The target was a methyltransferase family protein from Umboniibacter, or possibly one domain of it: MERLLIKAKHSQIRSVSSEKHHEEWLPFLQGRSGSFLDIGAASGRDAHWFASRGWQVTAVEDNLQWQRLYDGDAEVEWIHDKLPNLLSLISKPQYDAILVSNQWPRLNRIEQQQALLRLFGLMKSDGLLVVTWSEGGDYKNDFPVDYLPLRNALIVEGPDAIDPTATMYTAIFGANQSL

The starting design was a minibinder of 67 residues: MIKDLGEYTIAEKIERFKKFLVDTYDDLKEEGGEPVLLMTYSFSRAYGVDLDKLIEAFKEYQKEKNQ

Predicted starting complex, target first:
């Protein structure tokens, strides 16, 4: 059952390019390269897209079934871990960009607070943190940002490119990308 | 008072950490001691404050809380 659902979701993810799926925030990385952290990497569409463009990519996924579907020819470091704690990343240097895909609704408020602080600790001071999710609720003003160095995220919404009847939310955090 | 990272003094960063502890410690402690230590480390990296200074602030918080 789970394997079939993962294969079906893999096909849906592959039906939309990373460029289209992330068009709301990719321009903020124009002219930048370096280390990229992909949390909730699934089968690696985005991880491959970034690795193919010269980024040093670390992909984090808590379900190993996803990693088995990765068929990209670019080198990606895969880590079995999950939010909010990311204990496998304690010794890692900070990242130029971090993407968290479709993990946010799985966390309760305390876990969301832990996750954001953890992610800001993994982000370079001039880095970019992007959190994306698709959900039926209104989460755009419900981020627990009180203890972060930045006051607010830039949050945008639009139709989910994979399922146009759903809304995709994108929260963008970065000193150089402040509102 | 929320500022961009470069606008905080070290003293202001420590005060924000102490406020974080006041607001969240009991909830994090229920999950075990490890989450408190991880969040202290994460705060150090996010704000660029030496971990030793945050550990001192944490010990002061615990001392005051136990009085």
């Amino acid at each position: 059952m789970e394997r079939l659902l993962i294969k079906a979701k893999h096909s849906q993810i592959r039906s939309v390019s990373s460029e289209k799926h992330h068009e709301e925030w990719l321009p903020f990385l124009q002219g930048r390269s370096g280390s990229f952290l992909d949390i909730g990497a699934a089968s690696g569409r985005d991880a491959h897209w970034f690795a193919s463009r010269g980024w040093q990519v670390t992909a984090v996924e808590d379900n190993l079934q996803w990693q088995r579907l990765y068929d990209g020819d670019a080198e990606v470091e895969w880590i079995h871990d999950k939010l909010p704690n990311l204990l496998s990343l304690i010794s890692k240097p900070q990242y130029d960009a971090i993407l968290v895909s479709n993990q946010w609704p799985r966390l309760n408020r305390i876990e969301q607070q832990q996750a954001l602080l953890r992610l800001f600790g993994l982000m370079k001071s001039d880095g970019l943190l992007v959190v994306t999710w698709s959900e039926g609720g209104d989460y755009k003003n419900d981020f627990p940002v009180d203890y972060l160095p930045l006051r607010n995220a830039l949050i945008v919404e639009g139709p989910d490119a994979i399922d146009p009847t759903a809304t995709m939310y994108t929260a963008i955090f970065g000193a150089n990308q402040s509102l | 008072m929320i500022k961009d990272l470069g606008e905080y003094t070290i003293a202001e960063k420590i005060e924000r950490f102490k406020k974080f502890l006041v607001d969240t410690y009991d909830d994090l402690k229920e999950e075990g001691g490890e989450p408190v230590l991880l969040m202290t480390y994460s705060f150090s990296r996010a704000y660029g404050v030496d971990l030793d200074k945050l550990i001192e602030a944490f010990k002061e918080y615990q001392k005051e809380k136990n009085q």

The site combined a hydrophobic stretch of target helix, including L117 and F120, with polar Q114 and R118 and loops carrying L87, Y147 and P149. The binder's first helix lay against the target's Y147, its second ran across L117, and its N-terminal loop reached toward P149 and L150. All structures were models, and each mutation's effect on binding was assessed by computation, not experiment.

The first variant, F43P with A46G, was predicted to be severely damaging. In the binder's second helix, F43 had rested on the target's L117 and A46 on its F120. No reliable bound arrangement emerged, so new contacts could not be read. Proline and glycine both tend to destabilize helices, which may have compounded the loss of hydrophobic surface.

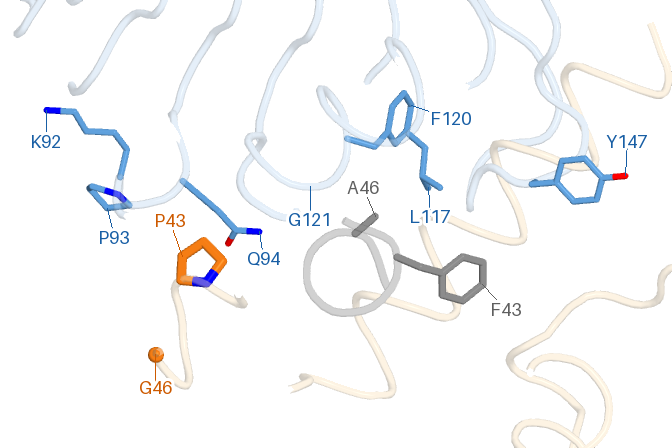
F43P and A46G overlaid on the earlier pose near target L117 and F120, with old side chains gray, new ones orange and target residues blue. Only one of the repeated predictions is pictured each time, with dashes for its possible hydrogen bonds; only those that persist from model to model count as bonds in the text.

K3I, S42L and R45I together were also predicted to do heavy damage. Binder S42 had sat against target L117, and R45 had hydrogen-bonded to the backbone of target K92 and G121, while K3 was peripheral. Isoleucine's side chain cannot make such bonds, and leucine may have crowded position 42, but the complex was too uncertain to tell.

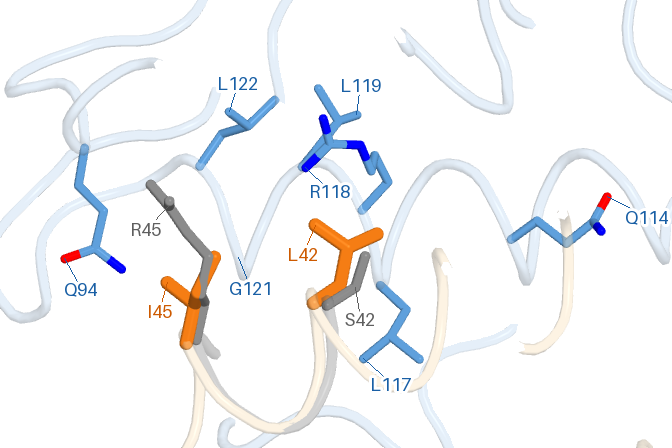
R45I and S42L overlaid on the earlier pose, near target Q94, L117 and G121.

For K19V, T24Y and E31M, the prediction was strongly damaging. Binder K19 had leaned on target Y147, T24 had grazed Q113, and E31 had hydrogen-bonded to Q114. Placement of the variant was unreliable. A bulky tyrosine and the loss of a polar partner for Q114 were both possible causes.

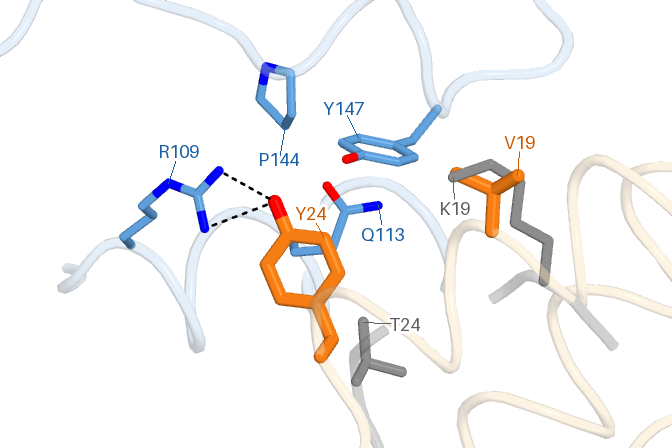
T24Y and K19V with target Q113 and Y147.

Combining K3L, P35V and L38K was predicted to be very damaging and gave no dependable pose. Binder K3 and P35 had made only glancing contact, but L38 had nestled against target N85, L87 and R118. Lysine there would put a positive charge beside both a leucine and an arginine, a plausible mismatch.

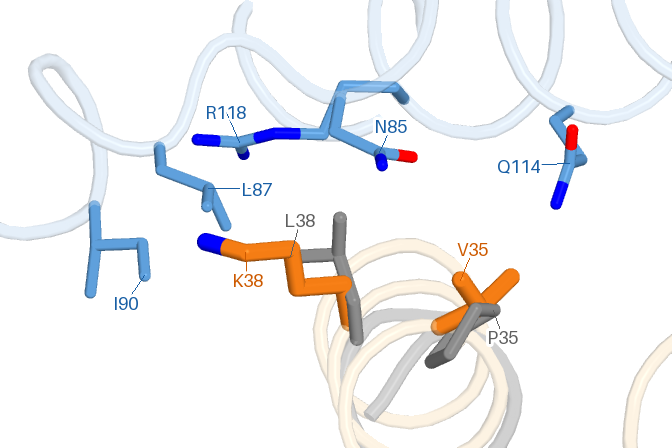
L38K and P35V overlaid on the earlier pose, near target L87, Q114 and R118.

Severe damage was likewise predicted for K19I, E31R and R45W, with no clear docking position. The mutations altered the binder's contacts with target Y147, Q114 and G121 at once. Tryptophan may have suited the exposed target backbone around G121 poorly compared with a flexible, positively charged side chain.

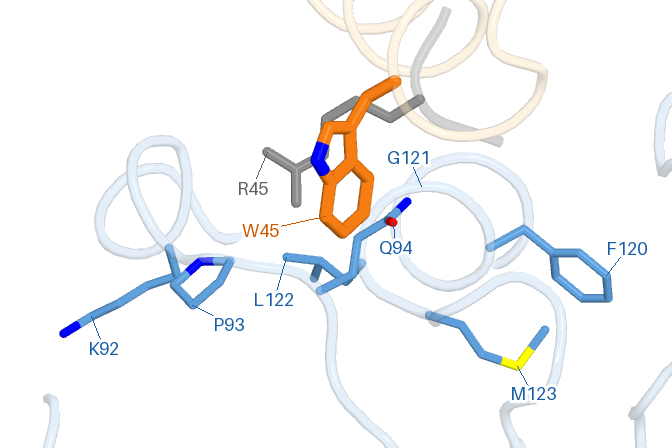
R45W overlaid on the earlier pose, near target K92, Q94 and G121.

D4Y with L38H was predicted to be highly damaging, and the modelled complex was again uncertain. Binder D4 had only brushed target L150, whereas L38 was well engaged with L87 and R118. This second polar replacement suggested that position 38 needed a hydrophobic residue, although neither was tested alone.

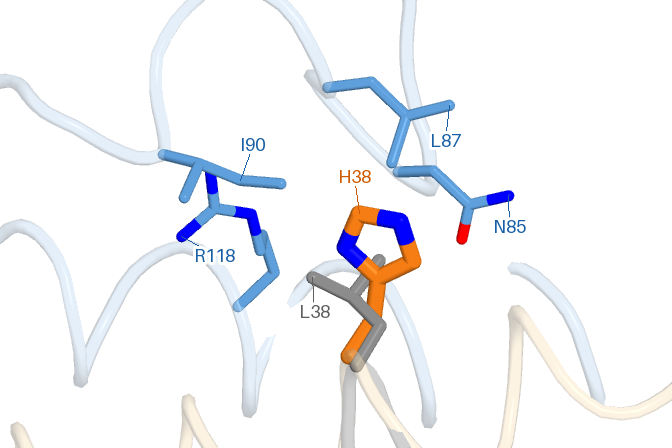
L38H overlaid on the earlier pose, near target N85, L87 and R118.

L5H, R45K and Y47W were predicted to be advantageous, and this variant replaced the start as the best design so far. In the binder's N-terminal loop, H5 traded leucine's contact with target P149 for packing and a hydrogen bond with R151. K45 stayed against target G121 without arginine's hydrogen bonds, so those were evidently dispensable. W47 kept the contacts with target Y147, L148 and P149, though it no longer bonded to the L148 backbone. Its broader ring may have covered this hydrophobic patch better, but no mutation could be credited individually.

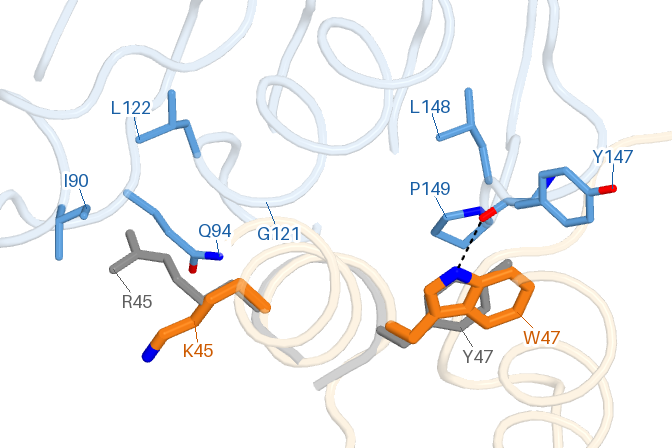
Y47W and R45K with target G121, Y147, L148 and P149.

On this new background, I2T, E34F and Y41W were predicted to be badly damaging. Binder I2 had lain against target R151 and N152, E34 had skimmed L87, and Y41 had hydrogen-bonded to the I90 backbone. With no trustworthy pose, crowding by the new aromatic rings and lost packing at position 2 remained guesses.

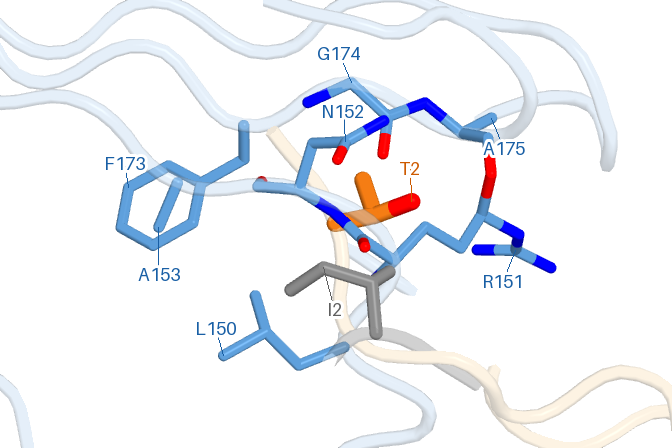
I2T overlaid on the earlier pose, near target R151 and N152.

K19E with P35E was predicted to be tolerated, performing about as well as the best design so far, and was not carried forward. Binder E19 largely withdrew from target Y147, while E35 formed a hydrogen bond to N85 in place of proline's faint contact with Q114. The effects may have cancelled, or both may have been small.

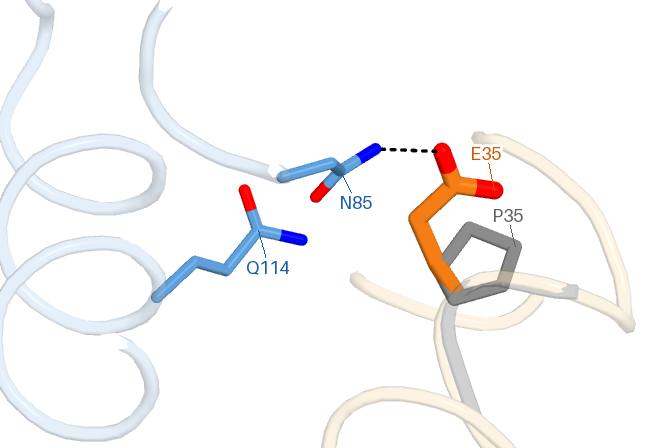
P35E with target N85 and Q114.

The prediction for E34N, Y41H and W47F was severely damaging, with no credible bound model. Binder positions 34 and 41 had faced target L87 and I90, and both received polar side chains. Phenylalanine at 47 also lacked the hydrogen-bond donor with which both tyrosine and tryptophan could reach the target's Y147 backbone, a possible contribution.

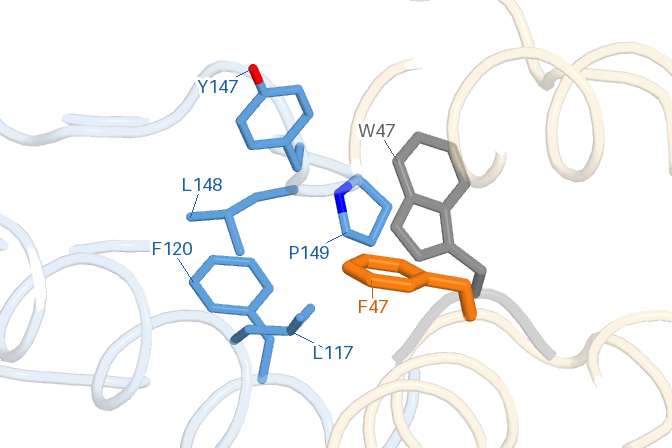
W47F overlaid on the earlier pose, near target Y147, L148 and P149.

I2V, E34Q and A46L proved very damaging in the prediction, leaving the binder's position unresolved. The first two were fairly conservative, but leucine added considerable bulk where the binder's A46 had met the target's F120. Overfilling a tight space was a reasonable inference.

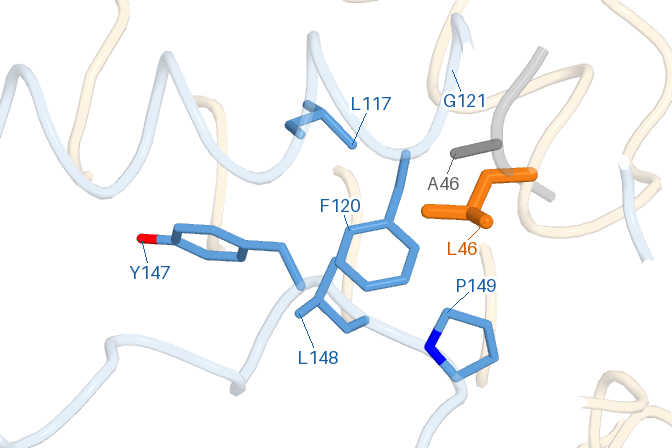
A46L with target L117, F120 and G121.

P35E paired with M39D was predicted to be advantageous, and the variant became the best design so far. Binder M39 had rested on target Q114 and L117, whereas D39 formed a salt bridge with R118, which E35 also lightly touched. Target Q114 lost the binder's L28 and E31 as partners but gained T24 and a hydrogen bond from Y25. Since P35E had appeared in a neutral pair, the aspartate's charge pairing was the likelier explanation, though it was not isolated.

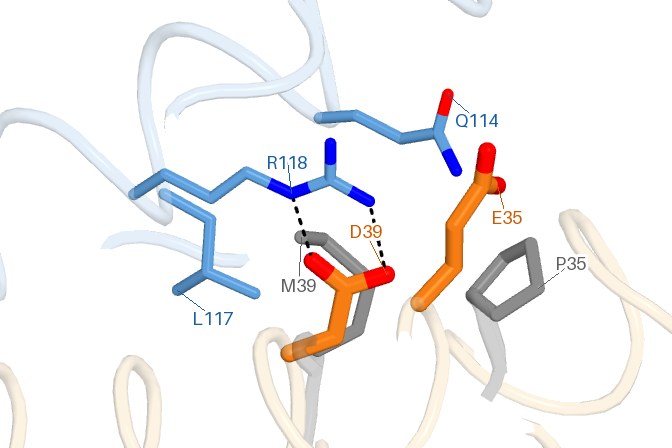
M39D and P35E with target Q114, L117 and R118.

L28E with E34D was predicted to be strongly damaging, and no convincing complex formed. Binder L28 no longer touched the target steadily, but E34 now lay against target L87. The shorter aspartate may have lost that contact, while a charge at 28 may have disturbed the binder's own loop.

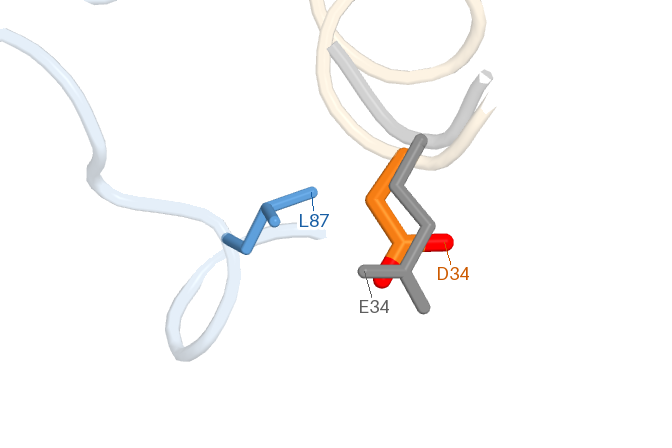
E34D overlaid on the earlier pose, beside target L87.

D4E, K19E and K29F were predicted to cause major damage and left the pose in doubt. Binder K19 had been hydrogen-bonding to target Y147, D4 had just reached R151, and K29 had no stable contact. As K19E had been tolerated in another combination, these contacts offered no clear explanation.

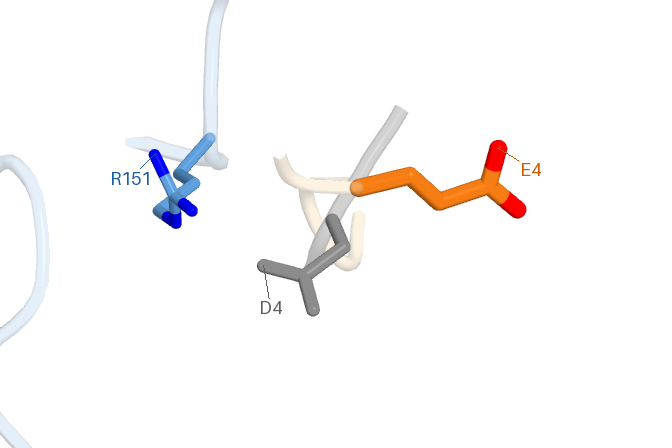
D4E overlaid on the earlier pose, beside target R151.

K19E, E34L and Y41I were predicted to be advantageous and were carried forward as the best design so far. Binder E19 gave up lysine's hydrogen bond and barely reached target Y147. L34 touched target L87 more lightly than glutamate had, I41 packed on I90 as tyrosine had, and D39 gained a hydrogen bond to Q114. Aliphatic side chains may have suited this hydrophobic edge, but the contacts did not clearly account for the gain.

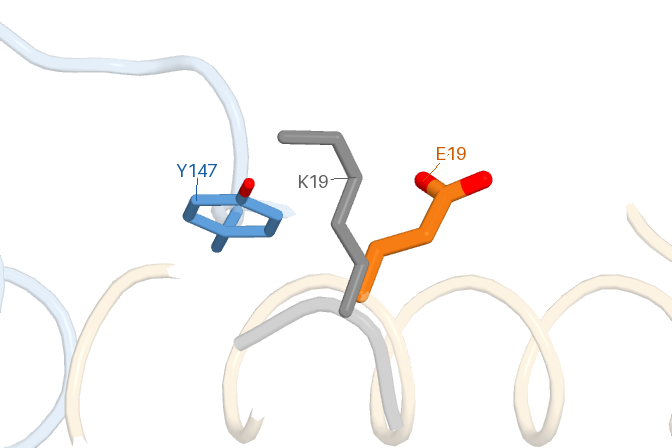
K19E beside target Y147.

K18F, L37Y and D52Q were predicted to be severely damaging, with no reliable placement. None of these binder residues, one in each helix, had touched the target steadily. The interface contacts therefore did not explain the result, and an effect on the binder's fold was possible.

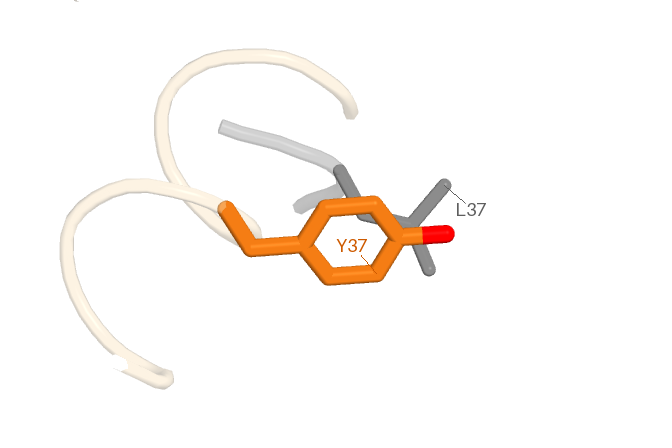
L37Y overlaid on the earlier pose, with no target residue close enough to draw.

Heavy damage was also predicted for the charge reversals E7K and K59E, which yielded no well-defined complex. Neither the binder's loop position 7 nor its third-helix position 59 had a lasting target contact, so any cause was presumably indirect.

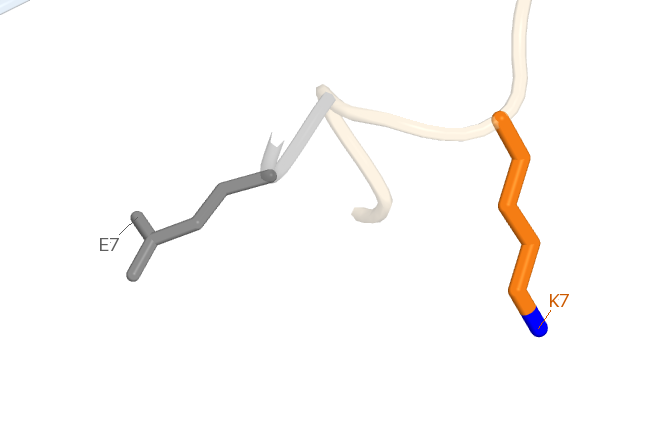
E7K overlaid on the earlier pose, with no target residue near enough to show.

I41L with A46G was predicted to be highly damaging, again without a dependable pose. Binder I41 had packed against target I90, and leucine would offer it a different shape. Glycine removed the methyl group facing target F120 and probably loosened the helix. Every variant that altered A46 had fared badly, although always alongside other mutations.

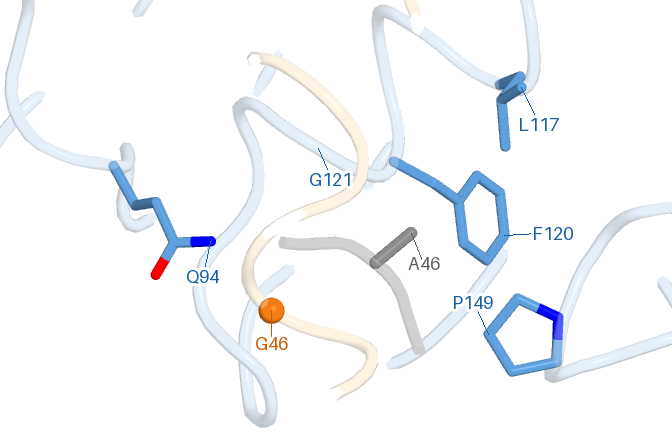
A46G overlaid on the earlier pose, near target L117, F120 and G121.

The best design overall carried L5H, K19E, E34L, P35E, M39D, Y41I, R45K and Y47W. It was predicted to bind far better than the start, with a confidently modelled interface. Its sequence was: MIKDHGEYTIAEKIERFKEFLVDTYDDLKEEGGLEVLLDTISFSKAWGVDLDKLIEAFKEYQKEKNQ

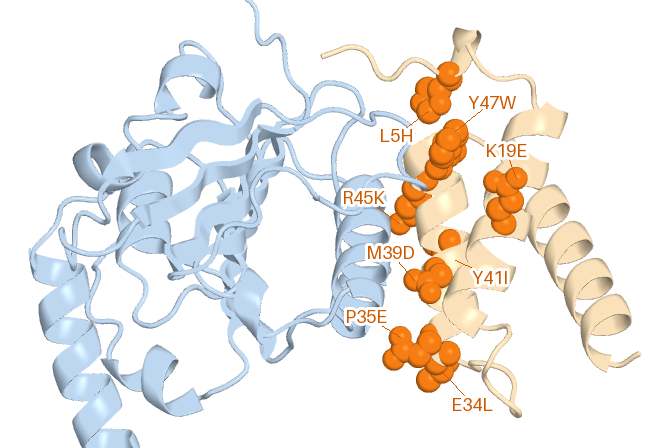
The whole final complex, with the target pale blue, the binder pale orange and side chains that differ from the start as orange spheres.

The predictions favored a binder whose second helix carried most of the interface. Hydrophobic L38 and I41 covered the target's L87 and I90, while F43, small S42 and first-helix F20 surrounded its L117. Alanine at 46 fitted against target F120, and an aromatic hydrogen-bond donor at 47, tryptophan in the best design, met Y147, L148 and P149. Acidic residues at 35 and 39 formed salt bridges with target R118, and lysine at 45 lay over G121 and bonded to the I90 backbone. From the first helix, R16, D23, T24 and Y25 supplied hydrogen bonds to target D146, Y147, Q113 and Q114, respectively.

The predictions disfavored variants with proline or glycine in the second helix, polar residues at 38, added bulk at 42 or 46, or hydrophobic residues at 45, and even mutations away from the interface could be costly. Because mutations were always tested in groups, these preferences remained inferences about predicted binding.